An arginine sits in the middle of this largely helical site, offering a binder a charged tip for polar contacts and a long aliphatic stem to lean against. It belongs to a DUF1318 domain-containing protein from Gammaproteobacteria, and the binder is a nanobody. All structures and outcomes here are computed, not measured.

Target sequence: MKHNTGIKFFTRAFAITFLLLASLATAQTLDQAKADGLIGEKRDGYIGLVQPDASQALTELVNEVNRQRRERYQQIARDNDISVNAVAQLAYARAVEATRSGHFVQDADGRWVRKP

Starting nanobody: QVQLVESGGGLVQAGGSLRLSCAASGRTFSIALMAWFRRAPGKEREFVAAIFQSDGSAYYTDSVKGRFTISRDHAKNTVSLQMNSLRPEDTAVYYCAADSRSRDVFDFEFSWGQGTRVTVSA

This is the structural model for those sequences.
Amino acid sequence: MKHNTGIKFFTRAFAITFLLLASLATAQTLDQAKADGLIGEKRDGYIGLVQPDASQALTELVNEVNRQRRERYQQIARDNDISVNAVAQLAYARAVEATRSGHFVQDADGRWVRKP
Amino acid sequence: QVQLVESGGGLVQAGGSLRLSCAASGRTFSIALMAWFRRAPGKEREFVAAIFQSDGSAYYTDSVKGRFTISRDHAKNTVSLQMNSLRPEDTAVYYCAADSRSRDVFDFEFSWGQGTRVTVSA
Repeated sequence: MKHNTGIKFFTRAFAITFLLLASLATAQTLDQAKADGLIGEKRDGYIGLVQPDASQALTELVNEVNRQRRERYQQIARDNDISVNAVAQLAYARAVEATRSGHFVQDADGRWVRKP
Repeated sequence: QVQLVESGGGLVQAGGSLRLSCAASGRTFSIALMAWFRRAPGKEREFVAAIFQSDGSAYYTDSVKGRFTISRDHAKNTVSLQMNSLRPEDTAVYYCAADSRSRDVFDFEFSWGQGTRVTVSA
């Protein structure tokens, strides 16, 4: 029974470590897609695909990031008695400010441009 | 904690101009951006303009571009909204907001002023 208890503790430790590594890998994948010019900050406050023929994996990543953003914007909207669209418009401005030189953002006309 | 006090609201005729001011006090070093929102009768509070404290970049909702200018005064921790070519649809209570930088770029912790009323008559 002592070996079985030790295995359970190691399994829990590996699971926690795995979650942390997966989070870091996801962050690097998003950063790499931005650096490769595959995604950028869309004018509506969400991540957009710069090219319409993106891989399924990239499309799924974008969809998941945007789902998380939408949920956060909805919470902020409720907490502050403002519209979700108002939160998203302000989030776009903040996302553009945080975007590195050379990465894509949409301009006012919805065209993809690289930040200077 | 940040306290915000708006001023400059009032009654103005269409085509006229008005300048709103918002003075921030308290822990103002943590403010990452300042913004103006407005609430028209029967509507949700809507974004008008924002200015970033880091570089002074300004952002506007489409309906006010070219007519409204947001500006800041670093020395007085004040943000202003110059409103030109006013229209009856600009009638609203205008609120100053300040966002203190959170740990997440997409998380906002707004402090709100009490609002100042702007009425634009036809």

Numbering runs sequentially along each chain and follows no antibody scheme. The arginine is the target's R94. At the start, the nanobody's CDR3 covers it and the nonpolar surface around target I76, L90 and A91, CDR2 lies over target Y92 to E97, and the framework meets target N80 to Q89. Each mutant is made from the incumbent, the best nanobody so far.

## Mutant 1: positions 99 and 106

The interface after D99->E/F106->Y is predicted to be about as stable as before. The longer acid at 99 keeps the salt bridge to target R94. The tyrosine gains hydrogen bonds to target E41 and R69 but gives up the phenylalanine's packing against Y73 and A91, which may be an even trade. The starting design remains the incumbent.

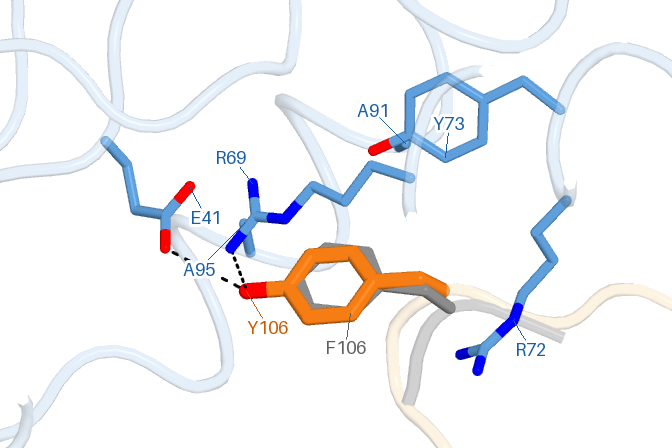
F106->Y near target E41, R69, Y73 and A95, with the old side chain gray, the new one orange and target residues blue. Here and below, any dashes link polar atoms that lie close in one sampled model; the text goes by what most predictions agree on, which may be fewer bonds.

## Mutant 2: positions 108 and 110

Carrying F108->R/F110->Y, the binder is predicted to bind far worse than the incumbent. Its F108 lies against target I76, V87, L90, A91 and R94, and its F110 against N80 and L90. Neither replacement can be placed reliably, so I can only infer that a charge is unwelcome on this greasy patch. Both substitutions are dropped.

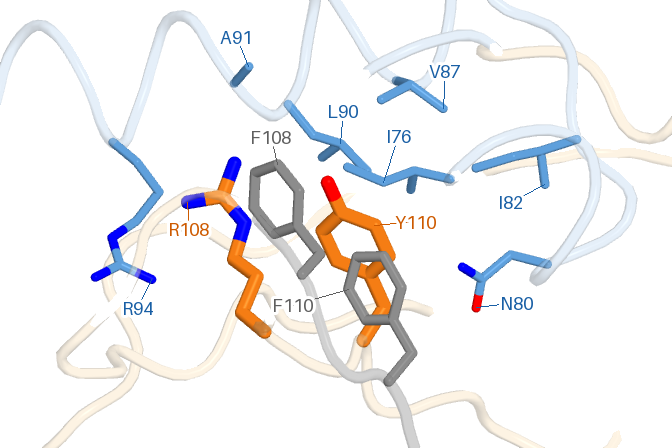
F108->R/F110->Y beside target I76, N80, L90 and A91.

## Mutant 3: positions 101 and 107

The R101->E/D107->I variant is expected to bind about as well as the incumbent, which stays. Binder residue 101 only grazes target R94, whichever charge it bears. Residue 107 hydrogen-bonds to that arginine through its backbone, which isoleucine supplies as readily as aspartate.

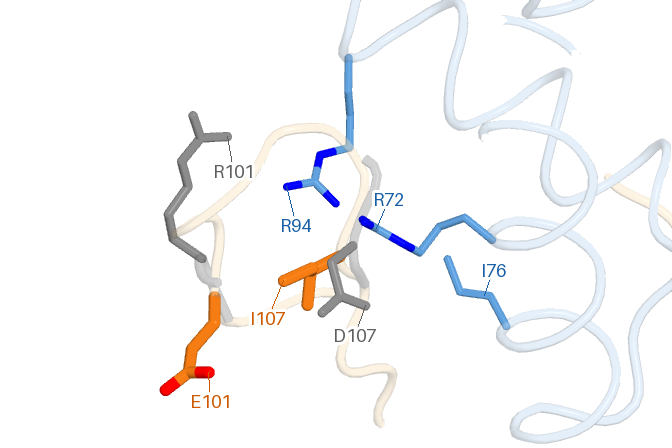
R101->E/D107->I with target R72, I76 and R94.

## Mutant 4: positions 57 and 99

After S57->N/D99->V, the modelled interface is far more stable, and this mutant becomes the incumbent. The asparagine just reaches target E97, where serine had no steady contact, while the valine surrenders the salt bridge and merely brushes target L90 and R94. Elsewhere, binder L33 and F37 gain packing on target R94 and A86, but binder W112 loses its hydrogen bond to N80 and binder D55 comes close to the like-charged E97.

These contacts do not readily explain so large a gain. Perhaps stripping water from the aspartate cost more than its bridge repaid, but neither substitution is tested alone.

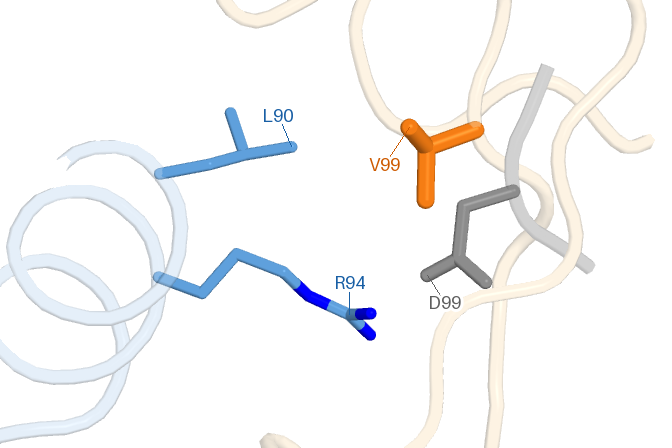
D99->V next to target L90 and R94.

## Mutant 5: positions 100, 108 and 110

With S100->N/F108->Q/F110->L, predicted binding falls far below the incumbent's, and the mutant is discarded. The glutamine still touches target I76 and A91 but lets go of L90 and R94, and the leucine keeps N80 while losing I82 and L90. A backbone hydrogen bond to target R94 appears at binder N100 as the one from D107 disappears. Uncovering L90 and putting an amide on nonpolar surface are the likely costs.

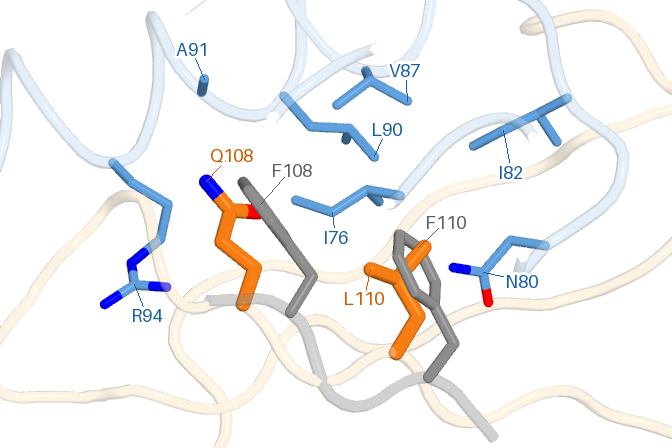
F108->Q/F110->L over target I76, N80, I82, L90 and A91.

## Mutant 6: position 105

The V105->A variant is computed to bind worse, so valine stays. Alanine still rests on target R94, but the backbone hydrogen bonds to that arginine from binder positions 105 and 107 are gone. Since a side-chain change disturbs main-chain contacts, I suspect the branched valine helps hold the loop in shape.

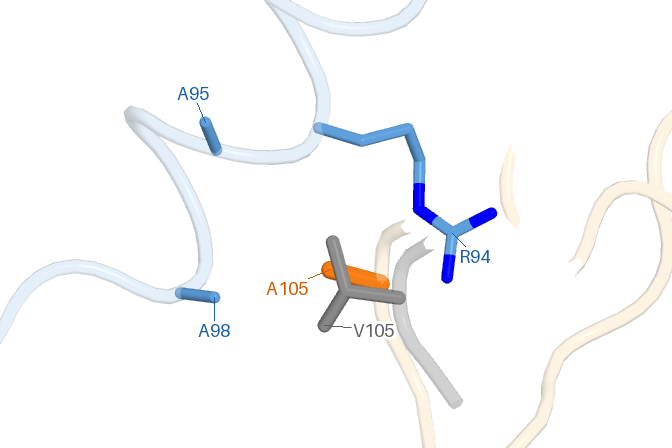
V105->A beside target R94, A95 and A98.

## Mutant 7: positions 33, 52 and 54

The interface after L33->W/F52->I/S54->N is predicted to be far less stable. The tryptophan keeps target L90 and the isoleucine keeps A93 and E97, but both positions stop packing against R94. The asparagine also loses the serine's hydrogen bond to target E97. Any of these losses could matter, and none of the substitutions is kept.

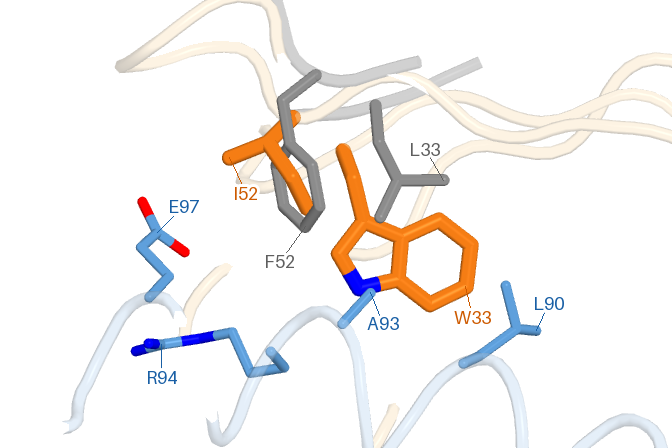
L33->W/F52->I facing target L90, A93, R94 and E97.

## Mutant 8: positions 57 and 106

Carrying N57->H/F106->L, the binder is expected to bind worse than the incumbent, which stands. Its F106 spans target R69, Y73, A91 and A95, whereas leucine reaches only R69. The histidine loses just a glancing contact with target E97, so the missing ring at 106 seems the likelier cause.

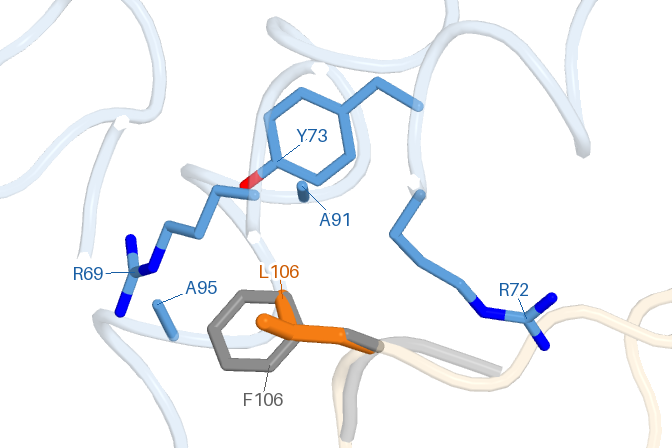
F106->L among target R69, Y73, A91 and A95.

## Mutant 9: positions 34, 104 and 108

The M34->I/D104->S/F108->M variant is predicted to bind about as well and is not carried forward. Binder position 34 has no steady target contact either way. The serine loses the salt bridge to target R72, though binder S102 picks up a hydrogen bond to R94. Methionine, flexible and nonpolar, still covers target I76, L90 and A91, suggesting that position 108 can sometimes manage without a ring.

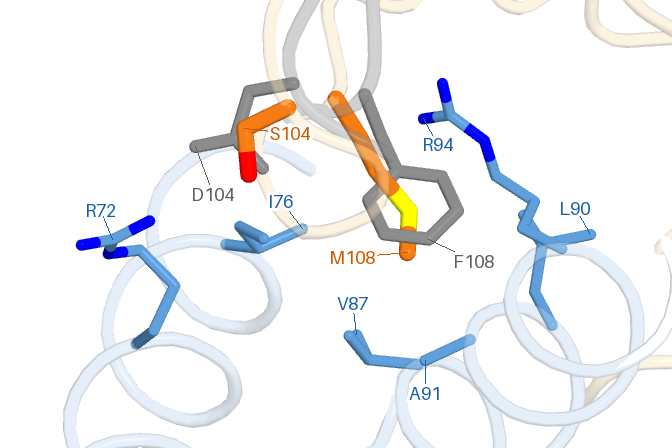
D104->S/F108->M with target R72, I76, L90 and A91.

## Mutant 10: position 32

After A32->D, the computed interface is more stable, giving a new incumbent. The alanine had no steady partner, but the aspartate forms a salt bridge with target R94, and the backbone of binder S100 gains a hydrogen bond to the same arginine. Here the credit belongs to a single substitution. CDR1 may be a better place than position 99 from which to offer R94 a countercharge.

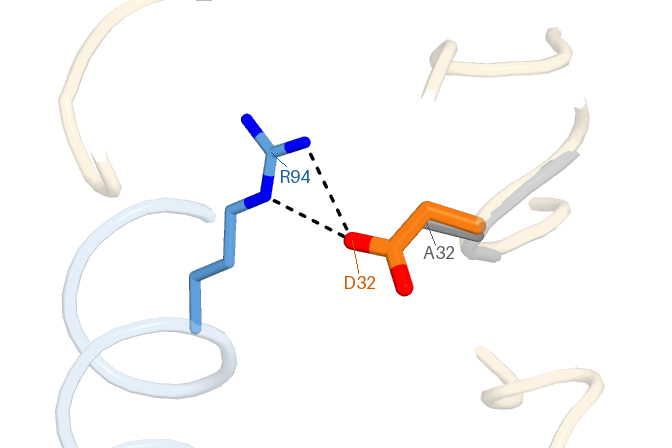
A32->D beside target R94.

## Mutant 11: positions 57, 104 and 108

With N57->R/D104->S/F108->M, the binder is predicted to bind far worse than the incumbent, and the mutant is set aside. Binder N57 by now both hydrogen-bonds to and lies against target E97, while arginine only skims V96. Methionine preserves the packing at 108, and binder D107 takes over the bridge to target R72 that serine gives up.

The same changes at 104 and 108 were tolerated in mutant 9, so suspicion falls on N57->R, although the background differs too.

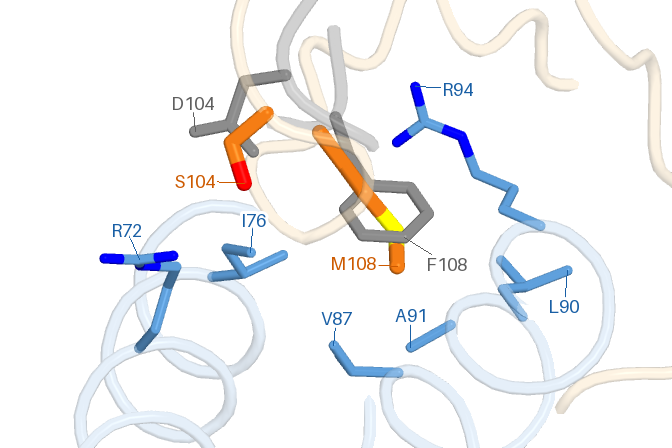
D104->S/F108->M against target R72, I76, V87, L90 and R94.

## Mutant 12: positions 33, 52 and 59

The L33->E/F52->Y/Y59->W variant is modelled as binding far worse and is dropped. The glutamate bridges to target R94 but abandons L90. Binder Y52 keeps only target E97, losing A93 and R94, and binder W59 keeps only A93, losing Y92, V96 and the hydrogen bond to E97. Framework hydrogen bonds to target D81 and S83 also vanish. A new salt bridge apparently cannot pay for such widespread loosening.

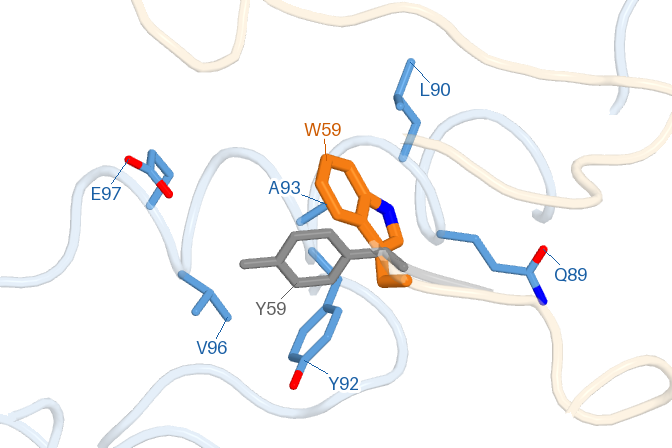
Y59->W near target Y92, A93, V96 and E97.

## Mutant 13: positions 55, 100 and 104

The interface after D55->N/S100->F/D104->W is predicted to be more stable, and all these substitutions enter the incumbent. The asparagine replaces a like-charge encounter with target E97 by a hydrogen bond, while the phenylalanine keeps the serine's backbone bond to target R94. The tryptophan lies against target R72, whose salt bridge passes to binder D107. Relieved repulsion and added packing are both plausible contributors, and this mutant cannot separate them.

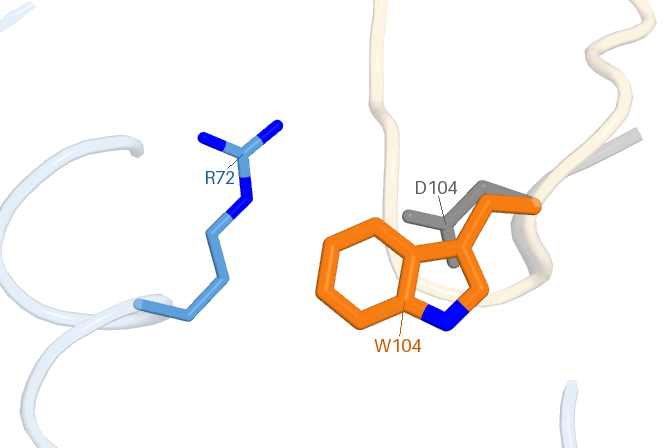
D104->W alongside target R72.

## Mutant 14: positions 52, 55 and 105

Carrying F52->Y/N55->S/V105->Y, the binder is computed to bind worse, leaving the incumbent in place. The serine retains the hydrogen bond to target E97, and binder Y105 reproduces the valine's contacts with R94 and A95. The visible loss is at 52, where tyrosine again comes away from target A93 and R94. Its hydroxyl may not fit where the plain ring sits.

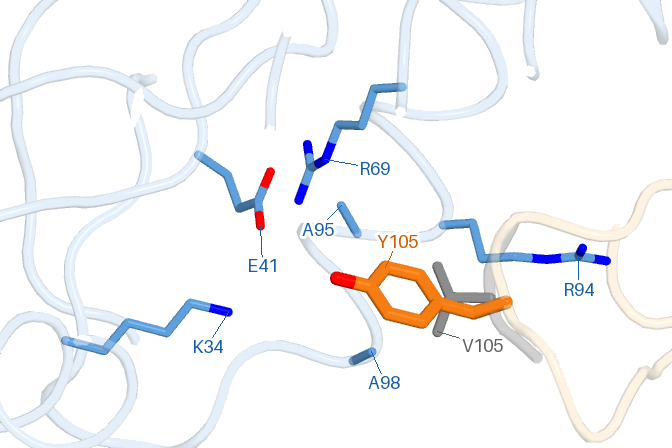
V105->Y with target R69, R94, A95 and A98.

## Mutant 15: positions 104 and 110

The W104->M/F110->L variant is expected to bind about as well, so the incumbent is unchanged. Methionine leaves target R72 and only grazes R94, and leucine holds target N80 but not L90. Binder V99 now settles against L90, which may compensate. This tolerance hints that F108->Q, more than F110->L, was the trouble in mutant 5.

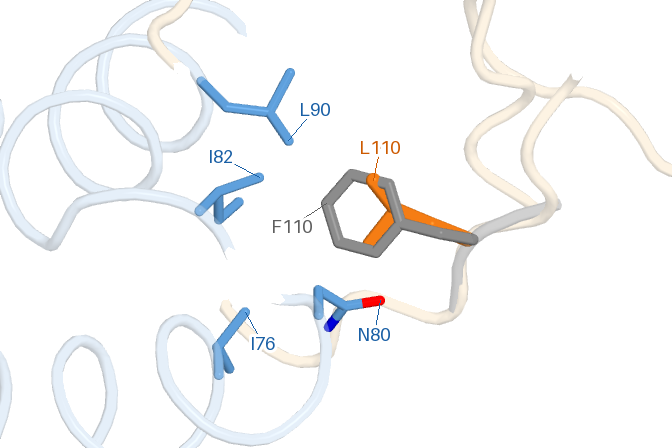
F110->L near target I76, N80, I82 and L90.

## Mutant 16: positions 32, 52 and 100

After D32->W/F52->E/F100->T, the modelled interface is far less stable, and nothing is kept. Tryptophan exchanges the salt bridge to target R94 for packing on A93 and R94, and threonine loses the backbone bond to that arginine. Glutamate replaces a well-seated ring with a negative charge beside target E97, which also loses its hydrogen bond from binder N55. The electrostatics look poorer overall, despite a new bridge from binder R101 to E97.

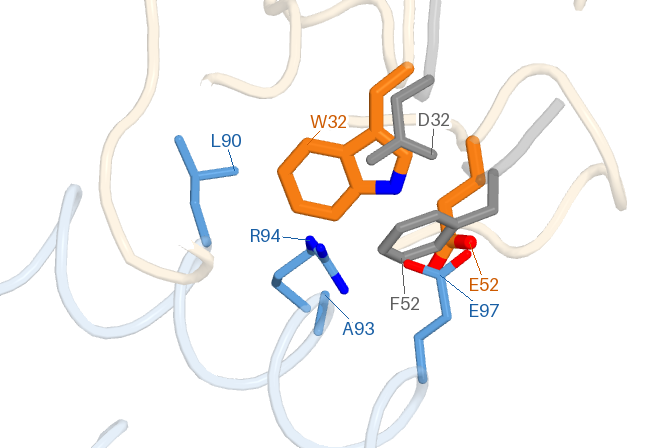
D32->W/F52->E facing target L90, A93, R94 and E97.

## What the target wants

The best design overall is mutant 13, which carries A32->D/D55->N/S57->N/D99->V/S100->F/D104->W relative to the start. It is predicted to bind far better than the starting nanobody, and its interface is modelled with confidence.

Final nanobody: QVQLVESGGGLVQAGGSLRLSCAASGRTFSIDLMAWFRRAPGKEREFVAAIFQSNGNAYYTDSVKGRFTISRDHAKNTVSLQMNSLRPEDTAVYYCAAVFRSRWVFDFEFSWGQGTRVTVSA

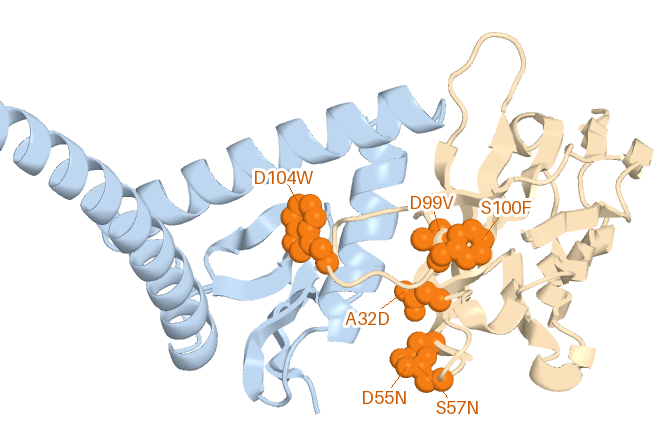
The whole final complex, with the target pale blue, the binder pale orange and side chains that differ from the start as orange spheres.

The predictions favor a binder that surrounds target R94, with an acid at position 32, packing from F52, V105 and F108, and hydrogen bonds from the CDR3 backbone. Position 99 need not be acidic. Toward target E97 they favor neutral hydrogen-bond donors, here binder N55, N57 and Y59.

The nonpolar surface appears to want an aromatic ring at binder position 106 and a large hydrophobic side chain at 108, while 104 and 110 are more forgiving. Binder framework residues F37, R39, R45 and F47 hold the target stretch from N80 to Q89, though they are never varied.

The predictions argue against shrinking binder V105 to alanine. With less certainty, because these changes come in combinations, they also argue against polar or charged residues at 108, arginine at 57, and replacing L33 or F52, the latter even with tyrosine.